# Editing a minibinder against an anti-sigma factor antagonist

The target is the anti-sigma factor antagonist from Cryptosporangium phraense.

Target sequence: MSVDRRPQDCARPPVEHFLGEKSVGTEAGVVEDGIWRLDVSVHEGTAWLRPQGDLDMETSPSLIRTAQREFTAGARRVVIDLSRVTFVDSSGIGALVTLWRTIGETPSAFAIAAPSRAALSVLETTGIDALIARAEAMPDDRTPAPEPQA

Starting binder sequence: SLLEEAIKLIREFRAMVGEMSDSEKREILDAIADVFESAESSGESNKEVLVKAYEKIEPILIRIRKARQ

Predicted starting complex, target first:
Amino acid sequence: MSVDRRPQDCARPPVEHFLGEKSVGTEAGVVEDGIWRLDVSVHEGTAWLRPQGDLDMETSPSLIRTAQREFTAGARRVVIDLSRVTFVDSSGIGALVTLWRTIGETPSAFAIAAPSRAALSVLETTGIDALIARAEAMPDDRTPAPEPQA
Amino acid sequence: SLLEEAIKLIREFRAMVGEMSDSEKREILDAIADVFESAESSGESNKEVLVKAYEKIEPILIRIRKARQ
């Protein structure tokens, strides 16, 4: 019936790999068999972080560390694209709040984008969606360049 | 229950948020942040964290509502 993640439940590797050098848009998160993934790309001074999978106690530290590292490395803006998040618990909310508190201290420097239905449900229940700035979705590789506003 | 009371406060907050200034919204989110960051290290459930968060913001909401009168 539903898939059993037991046979594919590889041990989470140590984190010695994800803290790469300060490099442009390098993914620093840990990828595990539980479909967790953290994509990072930098466009025009904005670091877009797009987690995929569950945002919980095991995955939140990677999101926090990666976002803060991009900001410290010079990104003027960090946006968390929640479109591929399948589940969020209080640890996941805590991660977003931690980033808002640290990176968001700089005006306009922190936002969330495009929450999935699962993420939006939790954000709305907690009220967080009304308080953290919302950005439009990442400019997608599907559209090579958005229309100029002028 | 305590959770139901928290949910009622969230609903009241959401009804007010359109009238809040950016600094009022920030004050509320900062109070929520304190609770969620503490809970991250304490292992509290989603329910417990939510209840604590909205207990912290209730007096802030009351003050903001009074300021509008």

All structures and changes in binding described here come from computation, not measurement.

## Step 1: Asp30→His

Asp30, in the binder's second helix, rests against target Trp100 and forms a salt bridge with target Arg101. If Asp30→His is introduced, binding is predicted to improve greatly over the starting design.

His30 stays against Trp100 and hydrogen-bonds to Arg101 through both backbone and side chain. Its ring probably suits the flat tryptophan while still offering the arginine a polar partner. This variant becomes the template, the best design so far, on which further edits are made.

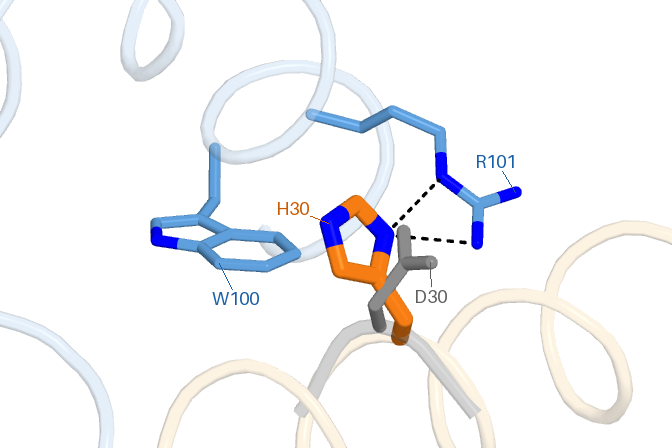
Asp30→His with target Trp100 and Arg101, showing the old side chain in gray, the new one in orange and target residues in blue. Here and below, any dashes link polar atoms that lie close in one sampled model; a bond that most other predictions lack is treated as absent in the text.

## Step 2: Phe13→Leu/Arg14→Gln

In the binder's first helix, Phe13 touches target Ala130 and Leu131, while Arg14 bonds to the backbone of target Glu124 and pairs with target Asp129. Predicted affinity with both edits declines from the template's.

Leu13 keeps only Leu131, and Gln14 keeps only the bond to Glu124. Either the smaller nonpolar surface or the shorter reach at position 14 could be responsible.

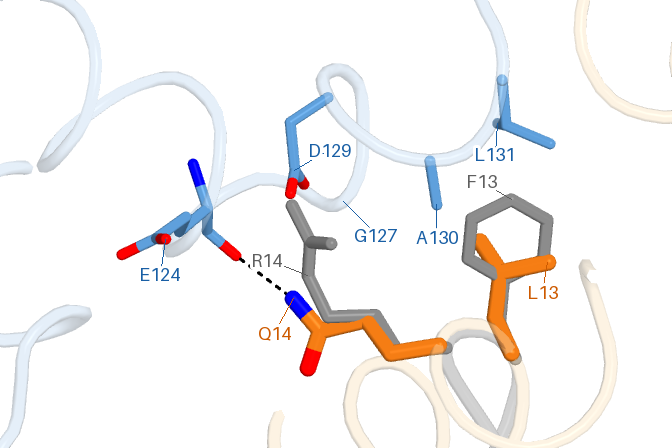
Phe13→Leu/Arg14→Gln near target Glu124, Asp129, Ala130 and Leu131, with the old binder overlaid on the new pose.

## Step 3: Glu40→Asn

Glu40, in the binder's second helix, only grazes target Met57 and Ser91. The modelled interaction of the Glu40→Asn variant loses strength against the template.

Asn40 sits against Ser91 and hydrogen-bonds to it, so the contacts do not explain the decline.

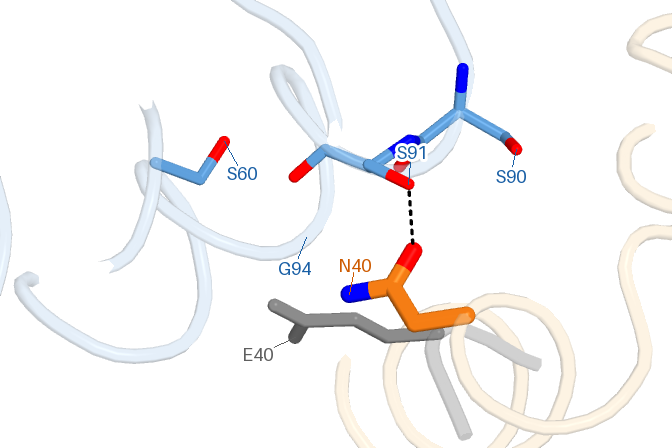
Glu40→Asn with target Ser60, Ser90, Ser91 and Gly94.

## Step 4: Asn46→Asp

From the binder's third helix, Asn46 touches target Asp89 and hydrogen-bonds to the backbone and side chain of target Ser90. Asn46→Asp is predicted to disfavor binding.

Asp46 keeps the serine bonds but leaves Asp89, plausibly because like charges repel. Target Thr126 also loses its packing with binder Leu50 and its backbone bond to binder Tyr54.

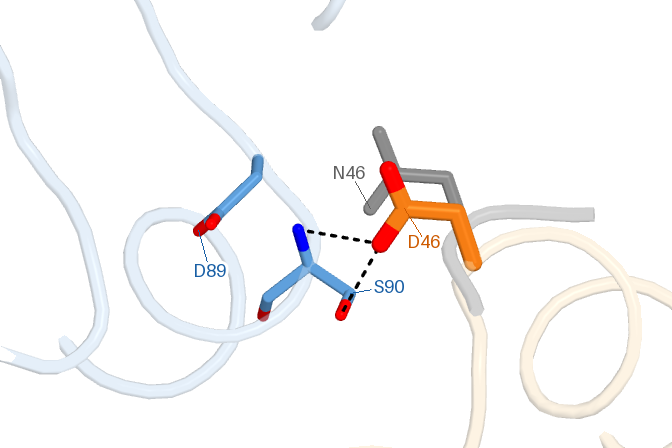
Asn46→Asp with target Asp89 and Ser90.

## Step 5: Ile28→Leu/Phe36→Arg

In the binder's second helix, Ile28 brushes target Leu131, and Phe36 lies against target Ser90, Ile93 and Thr126. For the binder carrying both edits, computed association is strongly disfavored relative to the template.

The variant cannot be placed reliably, so its contacts are unknown. Burying a charge beside Ile93 is a likely cost, though the two edits cannot be separated.

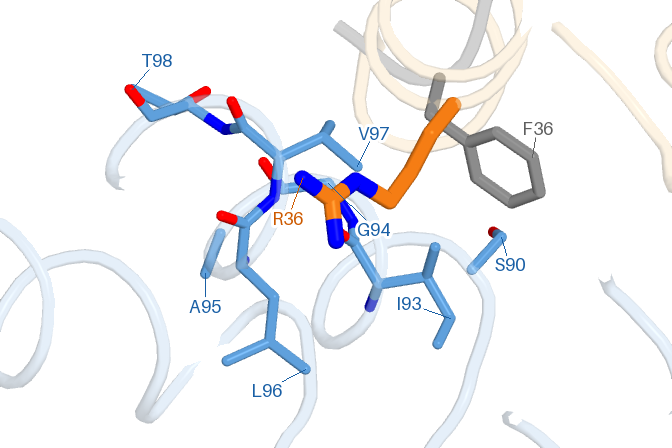
Phe36→Arg near target Ser90, Ile93, Gly94 and Val97, with the variant overlaid on the earlier pose.

## Step 6: Lys25→Asn

Lys25, early in the binder's second helix, leans on target Leu131. If we introduce Lys25→Asn, we see much looser predicted binding.

Asn25 still reaches Leu131, but binder Phe13 and Val17 lose target Ala130, and binder Tyr54 loses its bond to target Thr126. Lysine's long hydrocarbon stem may help seat the binder in a way a short amide cannot.

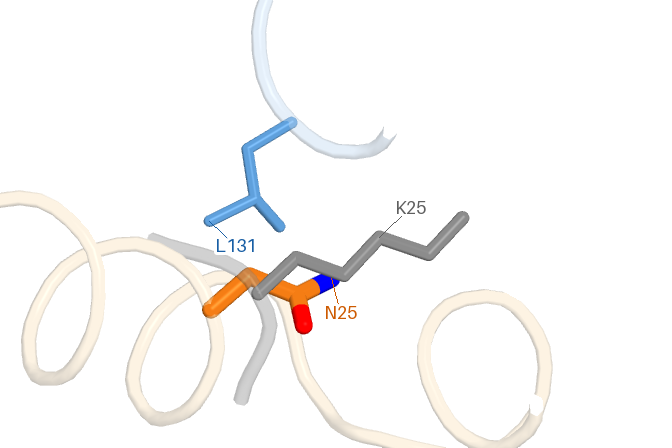
Lys25→Asn with target Leu131.

## Step 7: Leu29→Ile

One turn along, binder Leu29 contacts target Trp100 and Leu131. If Leu29→Ile is introduced, binding is expected to weaken sharply.

Ile29 keeps both partners and adds target Val97, yet binder His30 loses its Trp100 packing and its backbone bond to target Arg101. Isoleucine branches closer to the main chain, and that shape may disturb its neighbor's fit.

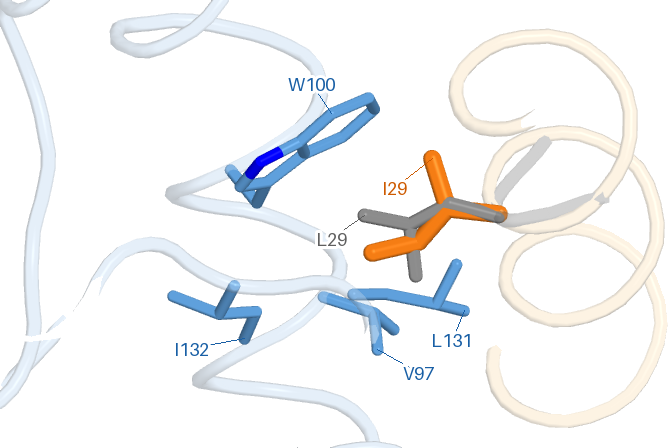
Leu29→Ile near target Val97, Trp100, Leu131 and Ile132, with the old binder overlaid on the new pose.

## Step 8: Ile32→Val/Tyr54→Leu

Ile32, in the binder's second helix, touches target Ile128. Tyr54, in the third, rests on target Thr126 and hydrogen-bonds to its backbone. Predicted affinity with both edits falls far below the template's.

No dependable bound structure emerges. Both side chains shrink, and leucine has no hydroxyl for the hydrogen bond, so either edit could contribute.

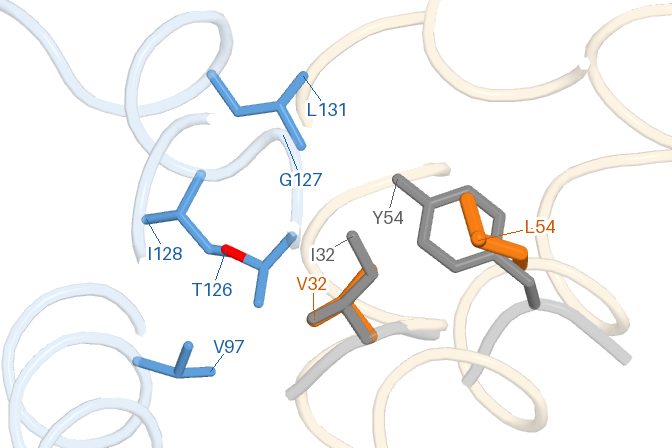
Ile32→Val/Tyr54→Leu with target Val97, Thr126, Gly127, Ile128 and Leu131.

## Step 9: His30→Tyr

Binder His30 lies against target Trp100 and hydrogen-bonds to target Arg101. The modelled interaction of the His30→Tyr variant loses a great deal of strength against the template.

Tyr30 touches both residues but bonds to neither. Binder Ile10 gains target Thr126, while binder Arg26 leaves Trp100 and binder Tyr54 loses its Thr126 bond. A ring alone appears insufficient: histidine's compact size and hydrogen bonding probably matter too.

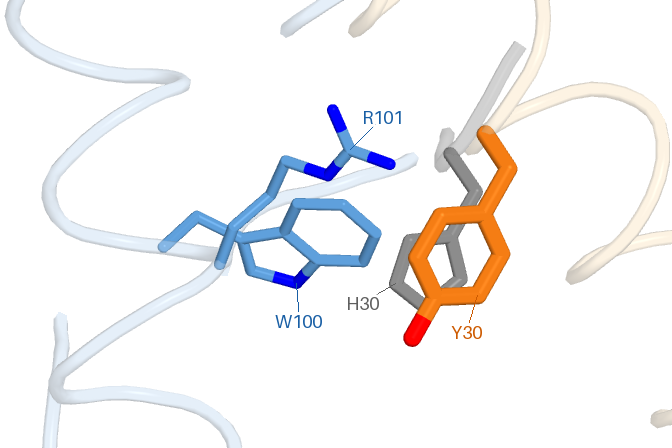
His30→Tyr with target Trp100 and Arg101.

## Step 10: Phe36→Leu

Binder Phe36 covers target Ser90, Ile93 and Thr126. Phe36→Leu is predicted to disfavor binding strongly.

The bound arrangement is too uncertain to read contacts from. Since leucine is also nonpolar, this patch seems to need the breadth of an aromatic ring, which would fit the arginine variant in step 5 as well.

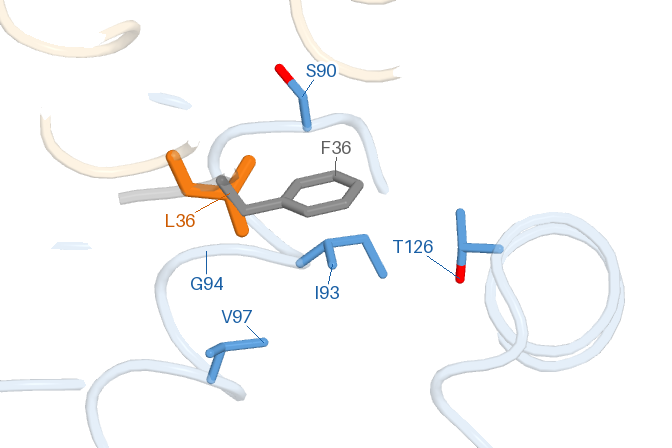
Phe36→Leu with target Ser90, Ile93, Gly94, Val97 and Thr126.

## Step 11: Leu50→Asp

Leu50, in the binder's third helix, sits against target Thr125 and Thr126. For the binder carrying Leu50→Asp, computed association is heavily disfavored relative to the template.

No trustworthy placement is found. Aspartate probably removes nonpolar cover from the threonines and puts a charge where shedding water is costly.

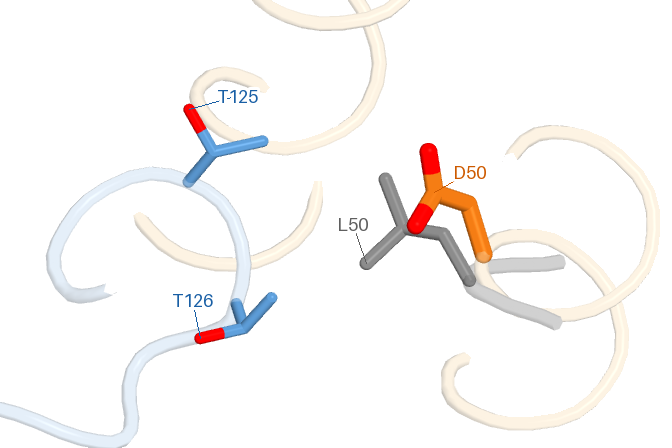
Leu50→Asp near target Thr125 and Thr126, with the variant overlaid on the earlier pose.

## Step 12: Asp34→Gly

Asp34, midway along the binder's second helix, forms a salt bridge with target Arg101. If we introduce Asp34→Gly, the prediction is looser binding.

Gly34 makes no lasting contact. Binder His30 loses its bonds to Arg101 and binder Ala33 leaves target Val97, although binder Ile28 gains target Leu131. The aspartate may hold Arg101 in position for His30, and glycine may also loosen the helix.

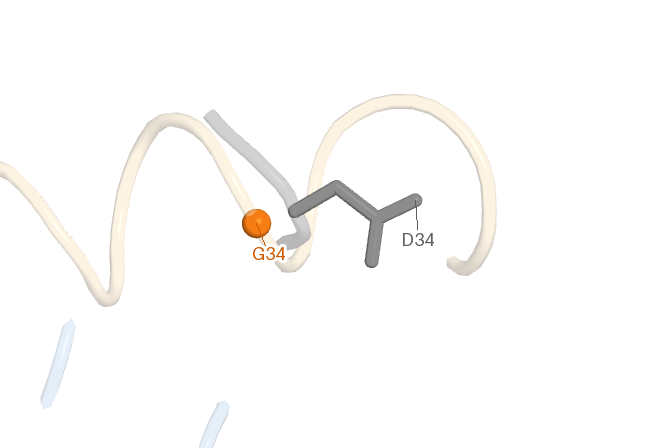
Asp34→Gly, with the old binder overlaid on the new pose and no target residue near enough to draw.

## Step 13: Glu40→Arg

Binder Glu40 has only glancing contact with target Met57 and Ser91. If Glu40→Arg is introduced, predicted binding stays about the same.

Arg40 meets target Gly94, while binder Phe36 and Lys47 pick up target Phe18 and Leu19, respectively. Tolerance of a charge reversal suggests that this position is peripheral. The template keeps Glu40.

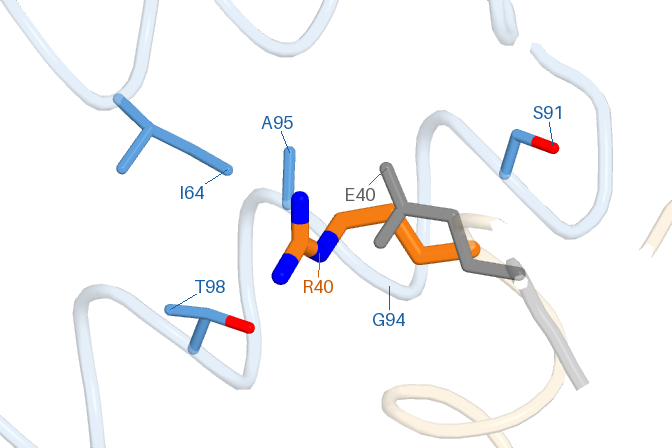
Glu40→Arg near target Ser91, Gly94, Ala95 and Thr98, with the old binder overlaid on the new pose.

## Step 14: Tyr54→Trp

Binder Tyr54 rests on target Thr126 and bonds to its backbone. Predicted affinity with Tyr54→Trp shows a large improvement over the template.

Trp54 still covers Thr126 but bonds to the backbone of target Thr125 instead. The indole probably fits this helix end better, combining a broader face with an NH suited to an exposed carbonyl. Trp54 joins His30 in the template.

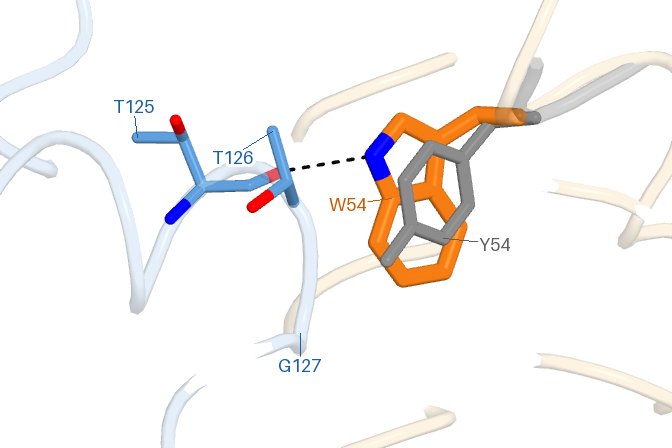
Tyr54→Trp near target Thr125, Thr126 and Gly127, with the old binder overlaid on the new pose.

## Step 15: Phe36→Tyr/Val49→Ile

Binder Phe36 now touches target Ser90 and Ile93, and Val49, in the binder's third helix, also touches Ser90. The modelled interaction of the double variant gains strength over the template.

Tyr36 keeps both partners and adds target Gly94 and Thr126, whereas Ile49 only skims Ser90. Wider aromatic coverage is a plausible reason, but neither edit is tested alone. Both enter the template.

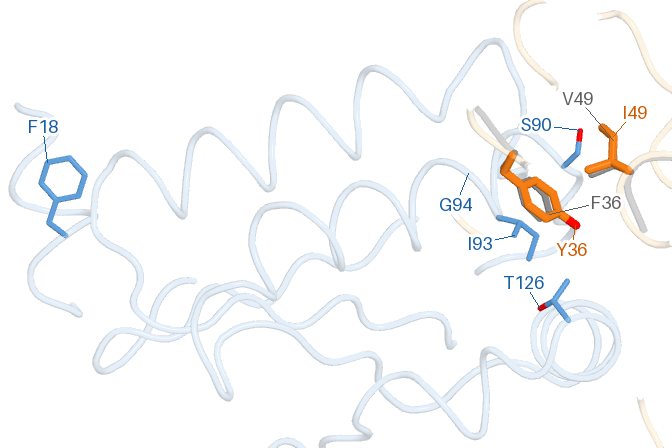
Phe36→Tyr/Val49→Ile with target Phe18, Ser90, Ile93, Gly94 and Thr126.

## Step 16: Glu40→Asn

In this template, binder Glu40 has no persistent target contact. Glu40→Asn has a roughly neutral influence on predicted binding.

Asn40 brushes target Ser90, Ser91 and Gly94, while binder Tyr36 loses Gly94. The same edit is unfavorable in step 3, so its effect seems to depend on the surrounding design. Glu40 stays.

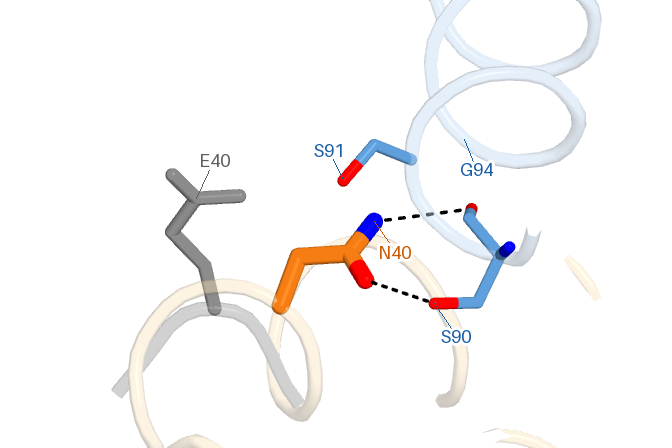
Glu40→Asn with target Ser90, Ser91 and Gly94.

## Step 17: Arg14→Tyr

Binder Arg14 lies along target Glu124, bonds to its backbone and forms a salt bridge with target Asp129. For the binder carrying Arg14→Tyr, computed association is on par with the template.

Tyr14 keeps the Glu124 contacts, touches target Gly127 and Asp129, and hydrogen-bonds to the latter. Binder Arg26 also gains a salt bridge with target Glu105. These contacts may offset the lost charge pair. The template retains Arg14.

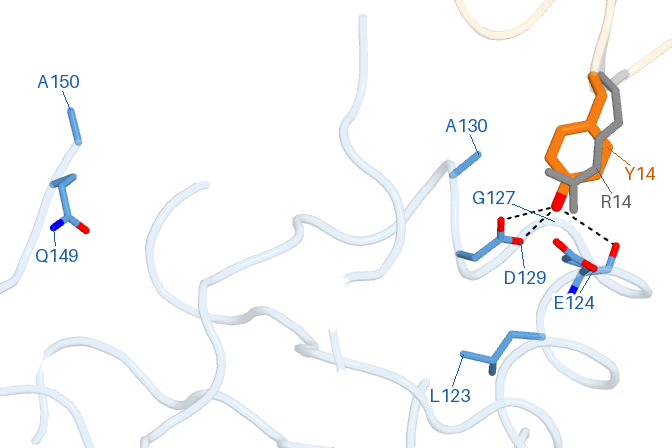
Arg14→Tyr with target Glu124, Gly127, Asp129 and Ala130.

## Step 18: Arg14→Lys

The starting point is again binder Arg14, spanning target Glu124 and Asp129. If we introduce Arg14→Lys, we see far looser predicted binding.

Lys14 keeps the backbone bond and salt bridge but no longer lies against Glu124. Binder Ile10, Phe13 and Ile28 lose target Thr125, Gly127 and Leu131, respectively. Alongside the tyrosine and glutamine variants, this suggests that a long side chain with a flat, hydrogen-bonding end matters more than charge.

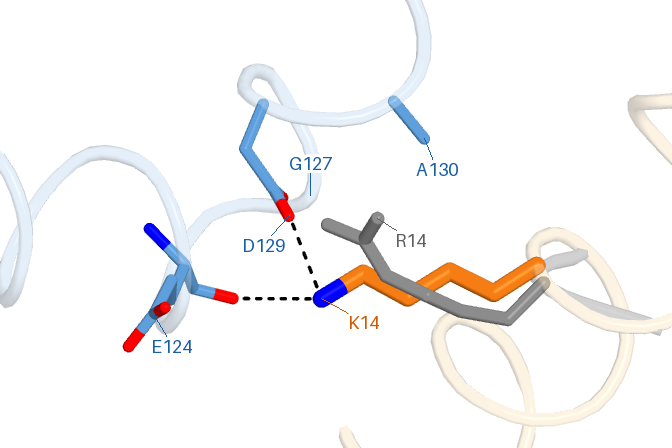
Arg14→Lys near target Glu124, Gly127, Asp129 and Ala130, with the old binder overlaid on the new pose.

## Step 19: Leu29→Ala

Binder Leu29 nestles among target Trp100, Leu131 and Ile132. If Leu29→Ala is introduced, binding is predicted to weaken greatly.

Ala29 reaches only Trp100. Binder Ile10 and Phe13 lose target Thr125 and Gly127, and the bond from binder Trp54 moves to the backbone of target Thr126. Binder His30 and Asn46 gain packing against target Arg101 and Asp89. Alanine likely leaves a hydrophobic gap around which the interface shifts.

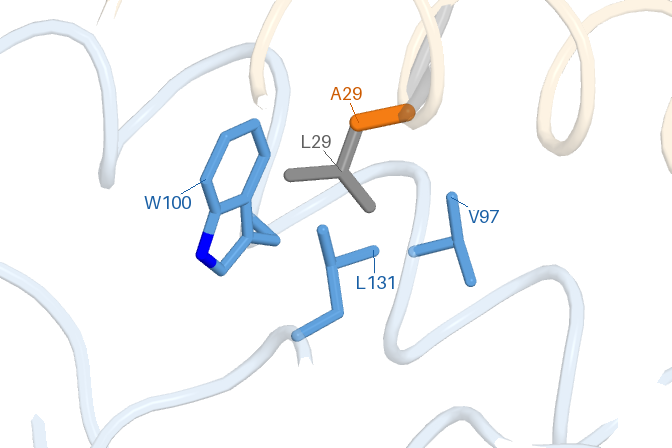
Leu29→Ala near target Val97, Trp100 and Leu131, with the old binder overlaid on the new pose.

## The design with Asp30→His/Phe36→Tyr/Val49→Ile/Tyr54→Trp

The template from step 15 is the best design overall. It is predicted to bind far better than the starting binder, and its interface is modelled with confidence.

Final binder sequence: SLLEEAIKLIREFRAMVGEMSDSEKREILHAIADVYESAESSGESNKEILVKAWEKIEPILIRIRKARQ

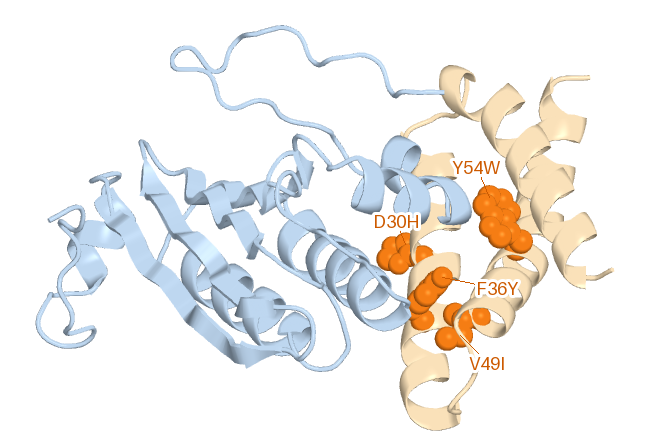
The whole final complex, with the target in pale blue, the binder in pale orange and side chains that differ from the start as orange spheres.

## What this target wants from a binder

The predictions favor a closely fitted nonpolar center. Binder Leu29 meets target Trp100, Leu131 and Ile132, and neither isoleucine nor alanine replaces it well. Binder Phe13, Lys25 and Ile28 surround Leu131, while binder Ile32 covers target Ile128.

They also favor particular rings. A compact, polar histidine at binder position 30 suits target Trp100 and Arg101, with binder Asp34 and Glu37 pairing with that arginine. An aromatic residue at 36 covers target Ser90 and Ile93, faring best as tyrosine together with binder Ile49. Tryptophan at 54 and leucine at 50 suit target Thr125 and Thr126. Among the polar contacts, arginine or tyrosine serves at 14, and neutral asparagine at 46, while no edit tried at 40 brings a gain.

The predictions argue against shrinking the packed side chains, shortening binder Lys25 to asparagine, trading Asp34 for glycine, or placing aspartate at 46 or 50. They also caution against assuming that similar residues are interchangeable, since Leu29→Ile, His30→Tyr and Arg14→Lys each carry a large predicted cost.